# Side-chain replacements in a minibinder against BolA

A phenylalanine on a β-strand, flanked by aliphatic and charged residues, marked the site addressed by a 70-residue minibinder on the DNA-binding transcriptional regulator BolA from Alphaproteobacteria. All structures and binding outcomes were computational predictions; none was measured experimentally.

Target sequence: MSTKTQMEELLENAFSPIFMEVRDVSEAHAGHAGARPGEETHFEVDIISATFAGKSRVQSHRLIHEILQPLLRTTVHALALNVKSS

Starting binder sequence: QSFVLKGGSPAYRRQMTKILKGVFKMYKEVLEATGSPEKAIQIVLKEARKKIKDPKKMKDITEFLKFLAQ

That phenylalanine, target F19, initially contacted binder F3 in the N-terminal loop, T17 and L20 in helix 1, and F64 in helix 3. Each candidate was built on the running best and compared with it, and replacements were carried forward only where stated.

## 1. R13P

R13P was predicted to weaken binding greatly. In helix 1, R13 had formed a salt bridge with target E21 and lain against target R23. The candidate could not be placed reliably, plausibly because proline removed the charge and disturbed the helix.

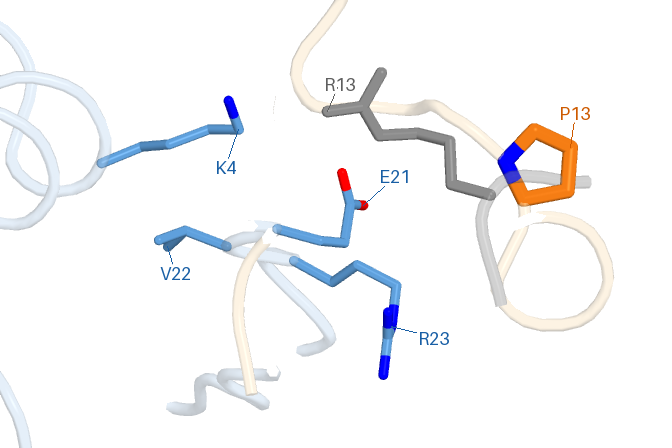
R13P overlaid on the earlier pose, with the old side chain gray, the new one orange, and target K4, E21, V22 and R23 blue. Here and below, any dashes link polar atoms that lie close in one sampled model; some don't hold up in repeat predictions, and the text doesn't count them.

## 2. F3I/F67W

Predicted affinity was far lower with F3I/F67W. F3 had touched target F19 and made backbone hydrogen bonds with target I18 and M20, while F67 in helix 3 had met target I18. No dependable complex emerged, and the two effects could not be separated.

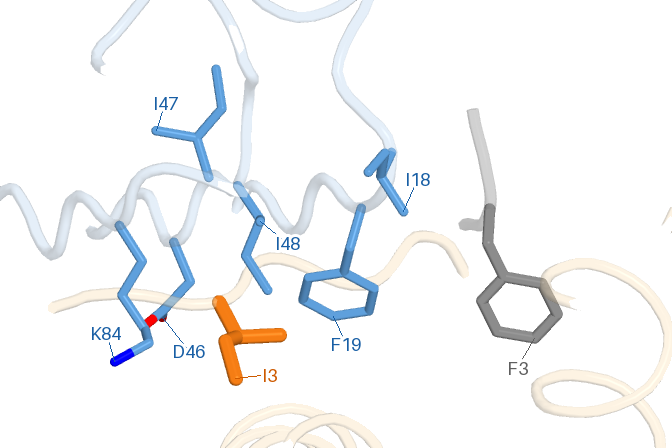
F3I on the earlier pose, near target I18, F19 and I48.

## 3. V4R

V4R was predicted to strengthen binding. The loop valine had only grazed target M20, whereas arginine rested against it and formed salt bridges with target E8 and E12. These probably outweighed a lost hydrogen bond from binder S2 to the target P17 backbone. The candidate became the running best.

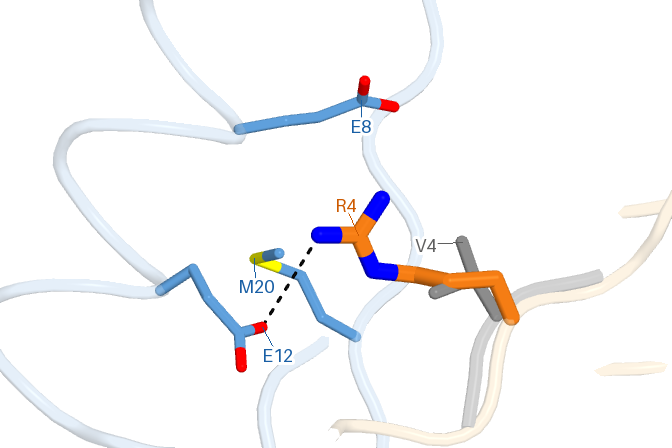
V4R with target E8, E12 and M20.

## 4. S2M

With S2M, predicted affinity decreased sharply. The loop serine had hydrogen-bonded to target E12 and touched target P17. Methionine lacks the hydroxyl for that bond, which may have contributed to the binder's uncertain placement in this sequence background.

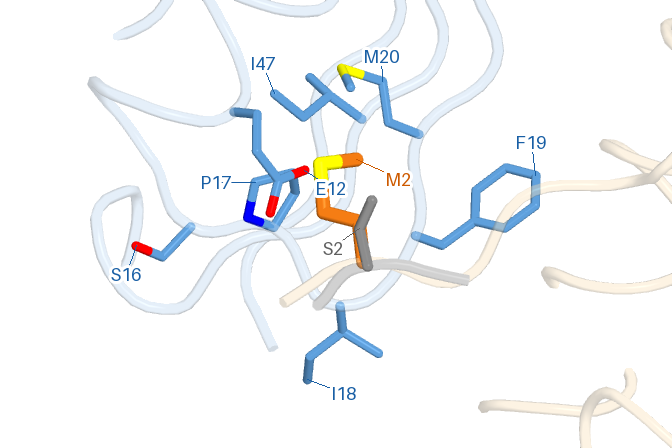
S2M on the earlier pose, near target E12, P17 and I18.

## 5. F3M/K21R

F3M/K21R was predicted to be very harmful. It removed the ring beside target F19 and altered the helix 1 lysine that had paired with target D46. Although arginine preserved the charge, the binding mode was unresolved, and either replacement could have been responsible.

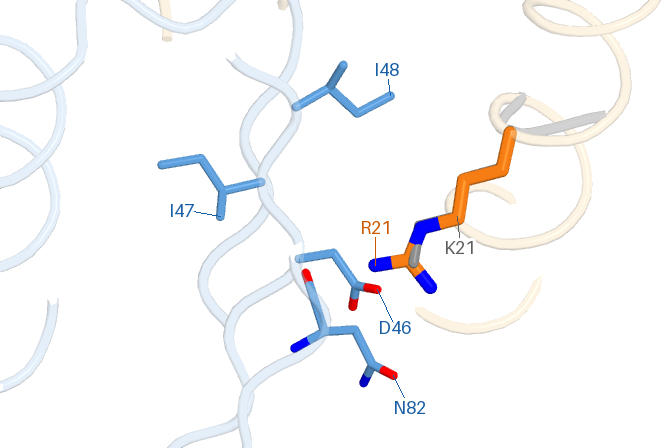
K21R on the earlier pose, near target D46, I48 and N82.

## 6. R4L/R13Q

R4L/R13Q gave a much lower predicted affinity. R4 had formed salt bridges with target E8 and E12, and R13 with target E21. Losing both positive charges probably explained the lack of a reliable pose, although their individual shares were unknown.

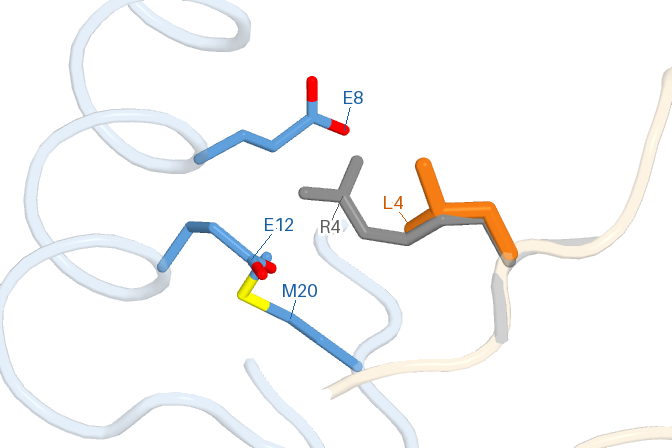
R4L on the earlier pose, near target E8, E12 and M20.

## 7. K21M

Predicted affinity increased with K21M. Methionine gave up the salt bridge to target D46 but still touched that residue and also reached target F19, I48 and K84. Broader packing across these strands apparently outweighed an ion pair. K21M joined V4R in the running best.

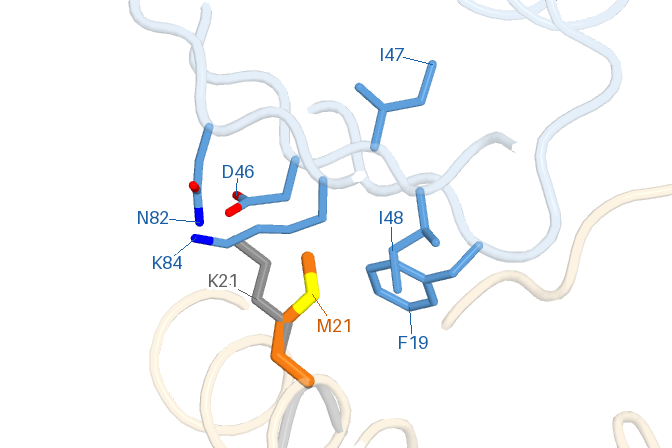
K21M with target F19, D46, I48 and K84.

## 8. T17S

T17S was predicted to weaken binding substantially. In helix 1, threonine had lain against target F19 and D46. Serine kept the hydroxyl but lacked the methyl group, so reduced packing may have mattered here, though the model was too uncertain to show it.

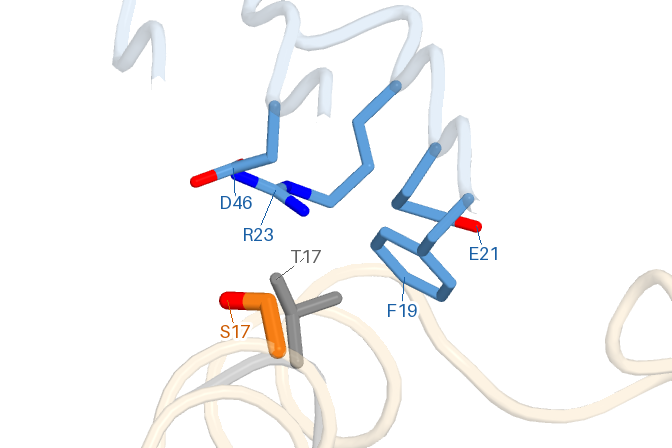
T17S on the earlier pose, near target F19, E21, R23 and D46.

## 9. R14D/M21N

Predicted affinity fell steeply with R14D/M21N. In helix 1, D14 lost the arginine's salt bridge to target E44 and scarcely reached target R23. N21 retained only target I48 of methionine's partners. Hydrogen bonds from binder F3 and K28 to the backbone of target M20 and S86, respectively, also disappeared. Both charge reversal and lost packing may have contributed.

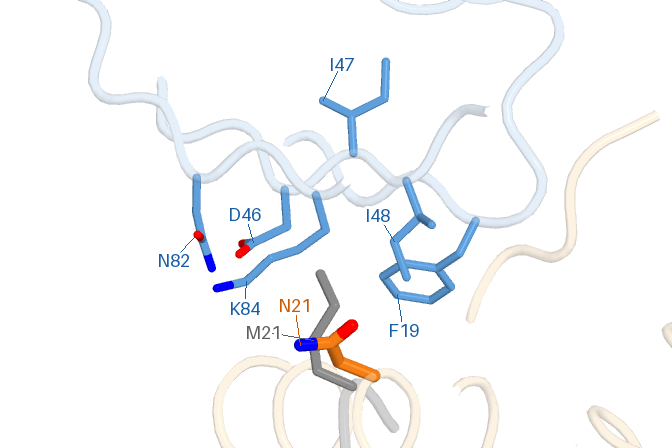
M21N with target F19, D46, I48 and K84.

## 10. F3M/R14F

F3M/R14F was predicted to be strongly harmful. It eliminated both the aromatic contact with target F19 and the charge that had paired with target E44. No credible arrangement was obtained, and neither loss could be blamed alone.

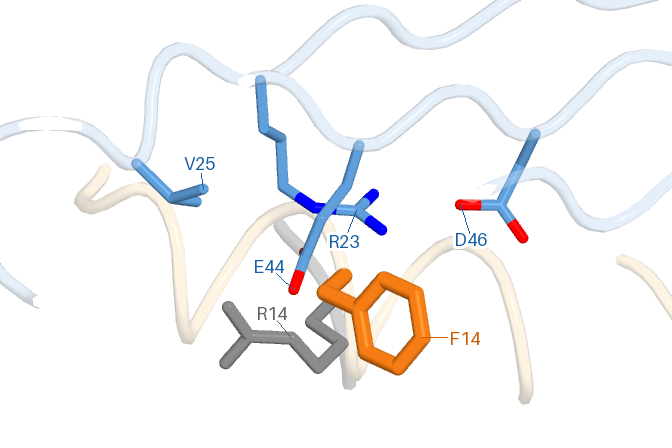
R14F on the earlier pose, near target R23, V25 and E44.

## 11. F3N

For F3N, predicted affinity was far lower. The contacts of F3 with target I18, F19 and M20 gave way to a different pose, in which asparagine hydrogen-bonded with target Q69 and R73. This suggested that the phenyl ring had helped align the loop along the target strand.

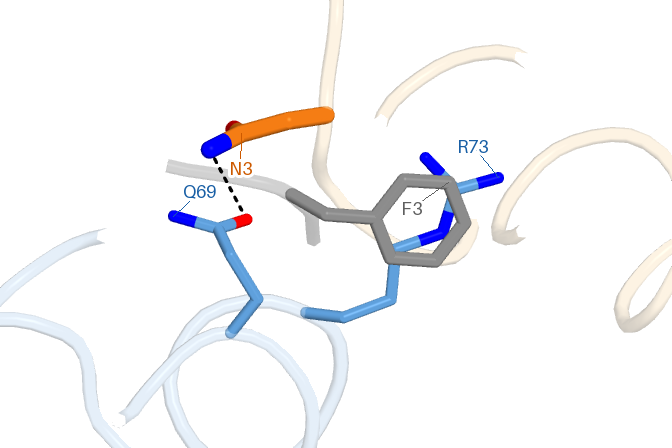
F3N near target Q69 and R73, with the old binder overlaid on the new pose.

## 12. K28T

K28T markedly decreased predicted affinity. From helix 1, lysine had donated a hydrogen bond to the backbone of target S86. Threonine was probably too short to reach it, and the binder's position became uncertain.

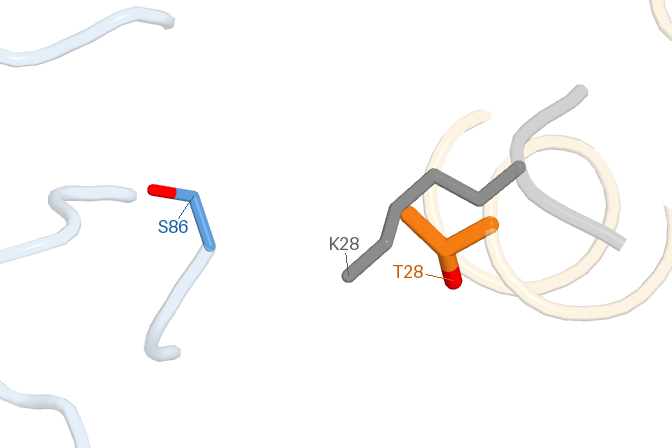
K28T with target S86.

## 13. R4Y

R4Y was predicted to weaken binding considerably. Tyrosine lay against target E8 and M20 but could not keep the salt bridge to E8. Binder M21 also lost contact with target F19, and binder K28 its bond to target S86, although binder S2 regained its bond to target P17. Bulk alone seemed a poor substitute for arginine.

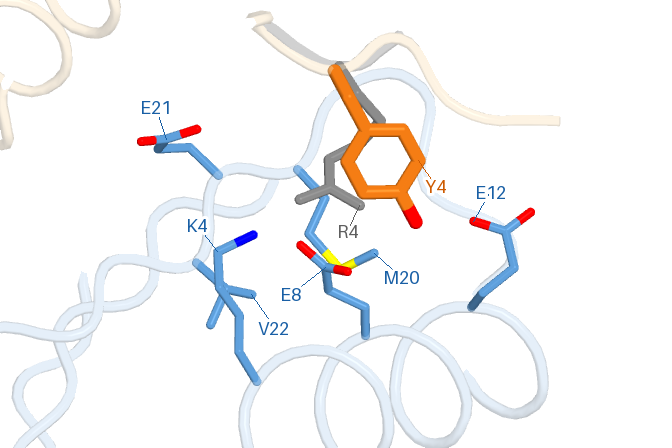
R4Y with target E8, E12 and M20.

## 14. R14K/L20T

Predicted affinity was much lower for R14K/L20T, which yielded no trustworthy pose. Lysine may have reached target E44 less well than arginine had, and the smaller, more polar threonine may have covered target F19 less well than leucine. Neither effect was isolated.

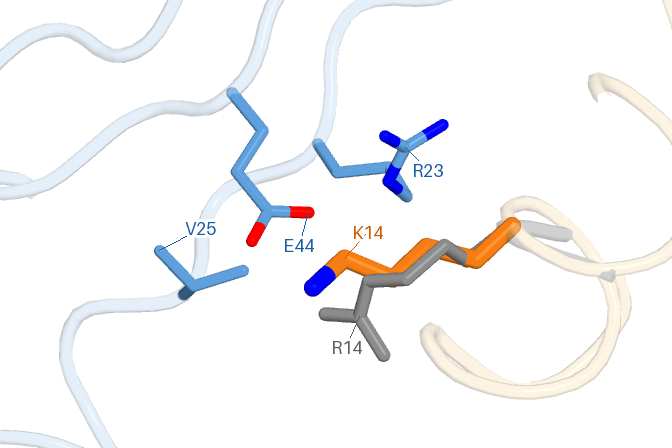
R14K on the earlier pose, near target R23, V25 and E44.

## 15. R4V

The reversion R4V was predicted to be highly harmful. Arginine had paired with target E8 and touched target M20, whereas with the short, neutral valine the binder could not be positioned reliably. This agreed in direction with the earlier V4R result.

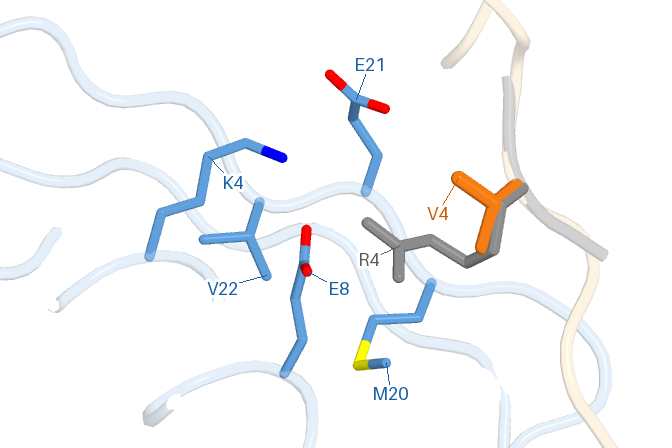
R4V on the earlier pose, near target E8 and M20.

## 16. T17Y

T17Y lowered predicted affinity greatly. Threonine had fitted against target F19 and D46 near the middle of the interface. A large ring probably crowded that space, although no well-defined complex was available to confirm this.

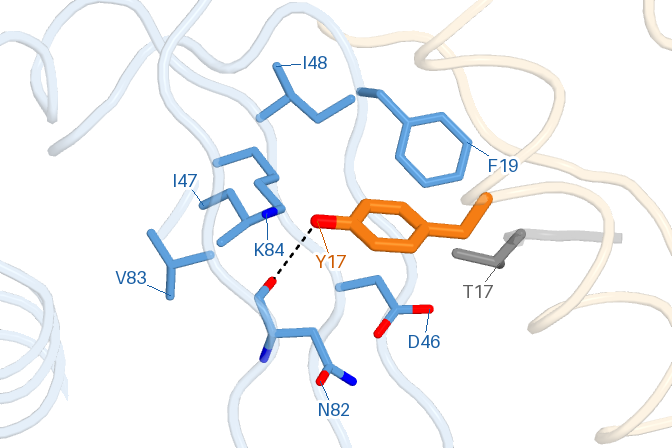
T17Y with target F19, D46, I48 and K84.

## 17. R4D

R4D was predicted to weaken binding. Aspartate lost the contacts with target E8 and M20 and formed no stable new ones. The pose shifted, separating binder S2 from target E12 and P17 and breaking the backbone bond between binder F3 and target M20. Charge repulsion was plausible, but the contacts did not explain why aspartate cost less than tyrosine or valine.

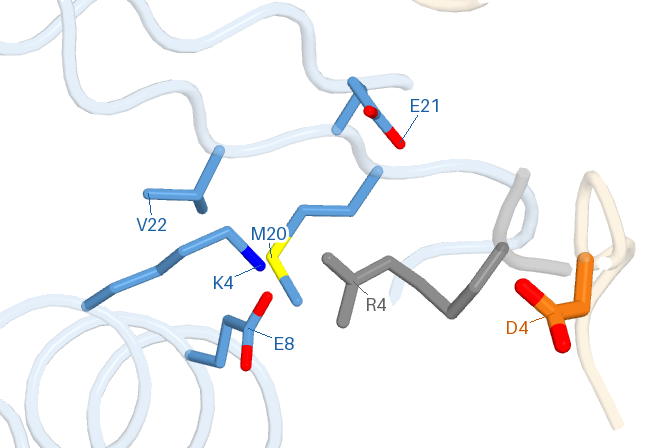
R4D with target K4, E8 and M20.

## 18. S2M/T17S

Predicted affinity was higher with S2M/T17S. M2 gave up serine's hydrogen bond to target E12 and extended its packing from target P17 to I18 and F19. S17 stayed against target F19, touched target E21 and hydrogen-bonded to target R23 and D46. Binder M21 gained target N82, and binder F24 gained target K84 and S85, while target M20 lost its backbone bond with binder F3 and its contact with binder R4.

Each replacement alone had been predicted to be very harmful, S2M in an earlier background. Together they may have allowed the interface to settle differently. Both entered the running best.

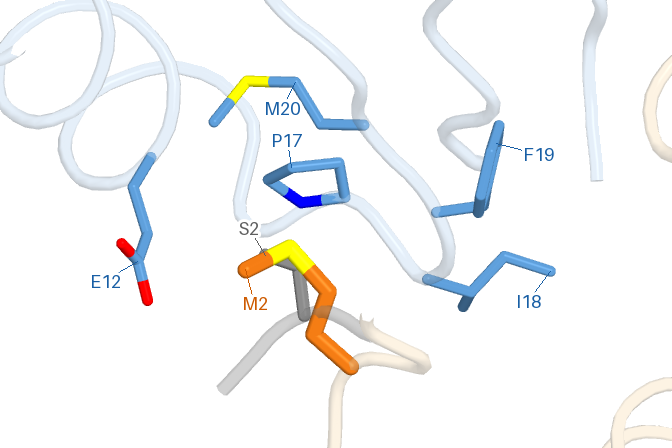
S2M with target E12, P17, I18 and F19.

## 19. S17V

S17V caused a large decrease in predicted affinity. Valine touched target F19, E21 and D46 but lacked the hydroxyl that had bonded to target R23 and D46. A new contact between binder M2 and target E12 apparently did not compensate.

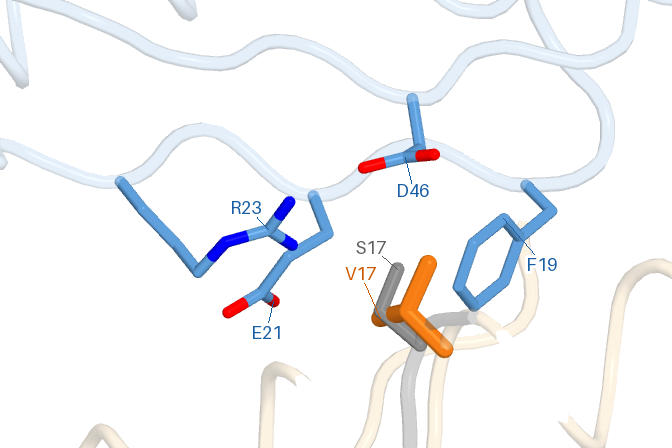
S17V with target F19, E21, R23 and D46.

## The final design and what the predictions favored

The overall best was candidate 18, carrying S2M/V4R/T17S/K21M. Its interface was modelled confidently, and its predicted affinity was far higher than that of the starting design.

Final binder sequence: QMFRLKGGSPAYRRQMSKILMGVFKMYKEVLEATGSPEKAIQIVLKEARKKIKDPKKMKDITEFLKFLAQ

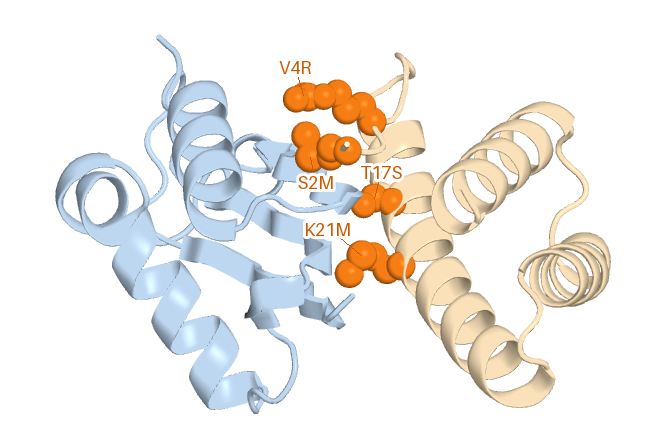
The final complex, with the target pale blue, the binder pale orange and side chains differing from the start as orange spheres.

The predictions favored a hydrophobic cover over target I18, F19 and I48, supplied by binder M2, F3, L20, M21, F24, F64 and F67. Position 3 fared best as phenylalanine, with its backbone bonded to the target strand, and position 21 as a flexible, nonpolar methionine. Position 17 suited a small hydroxyl-bearing residue, with serine preferred over threonine only alongside M2.

Around this core, the predictions favored long basic side chains: binder R4 for target E8 or E12, R13 for target E21, R14 for target E44, and K28 for the target's C-terminal backbone. Support for binder R14 and L20 came only from paired replacements. The predictions disfavored removing those charges, putting proline at position 13, losing the ring at position 3, and placing a bulky or purely nonpolar side chain at position 17.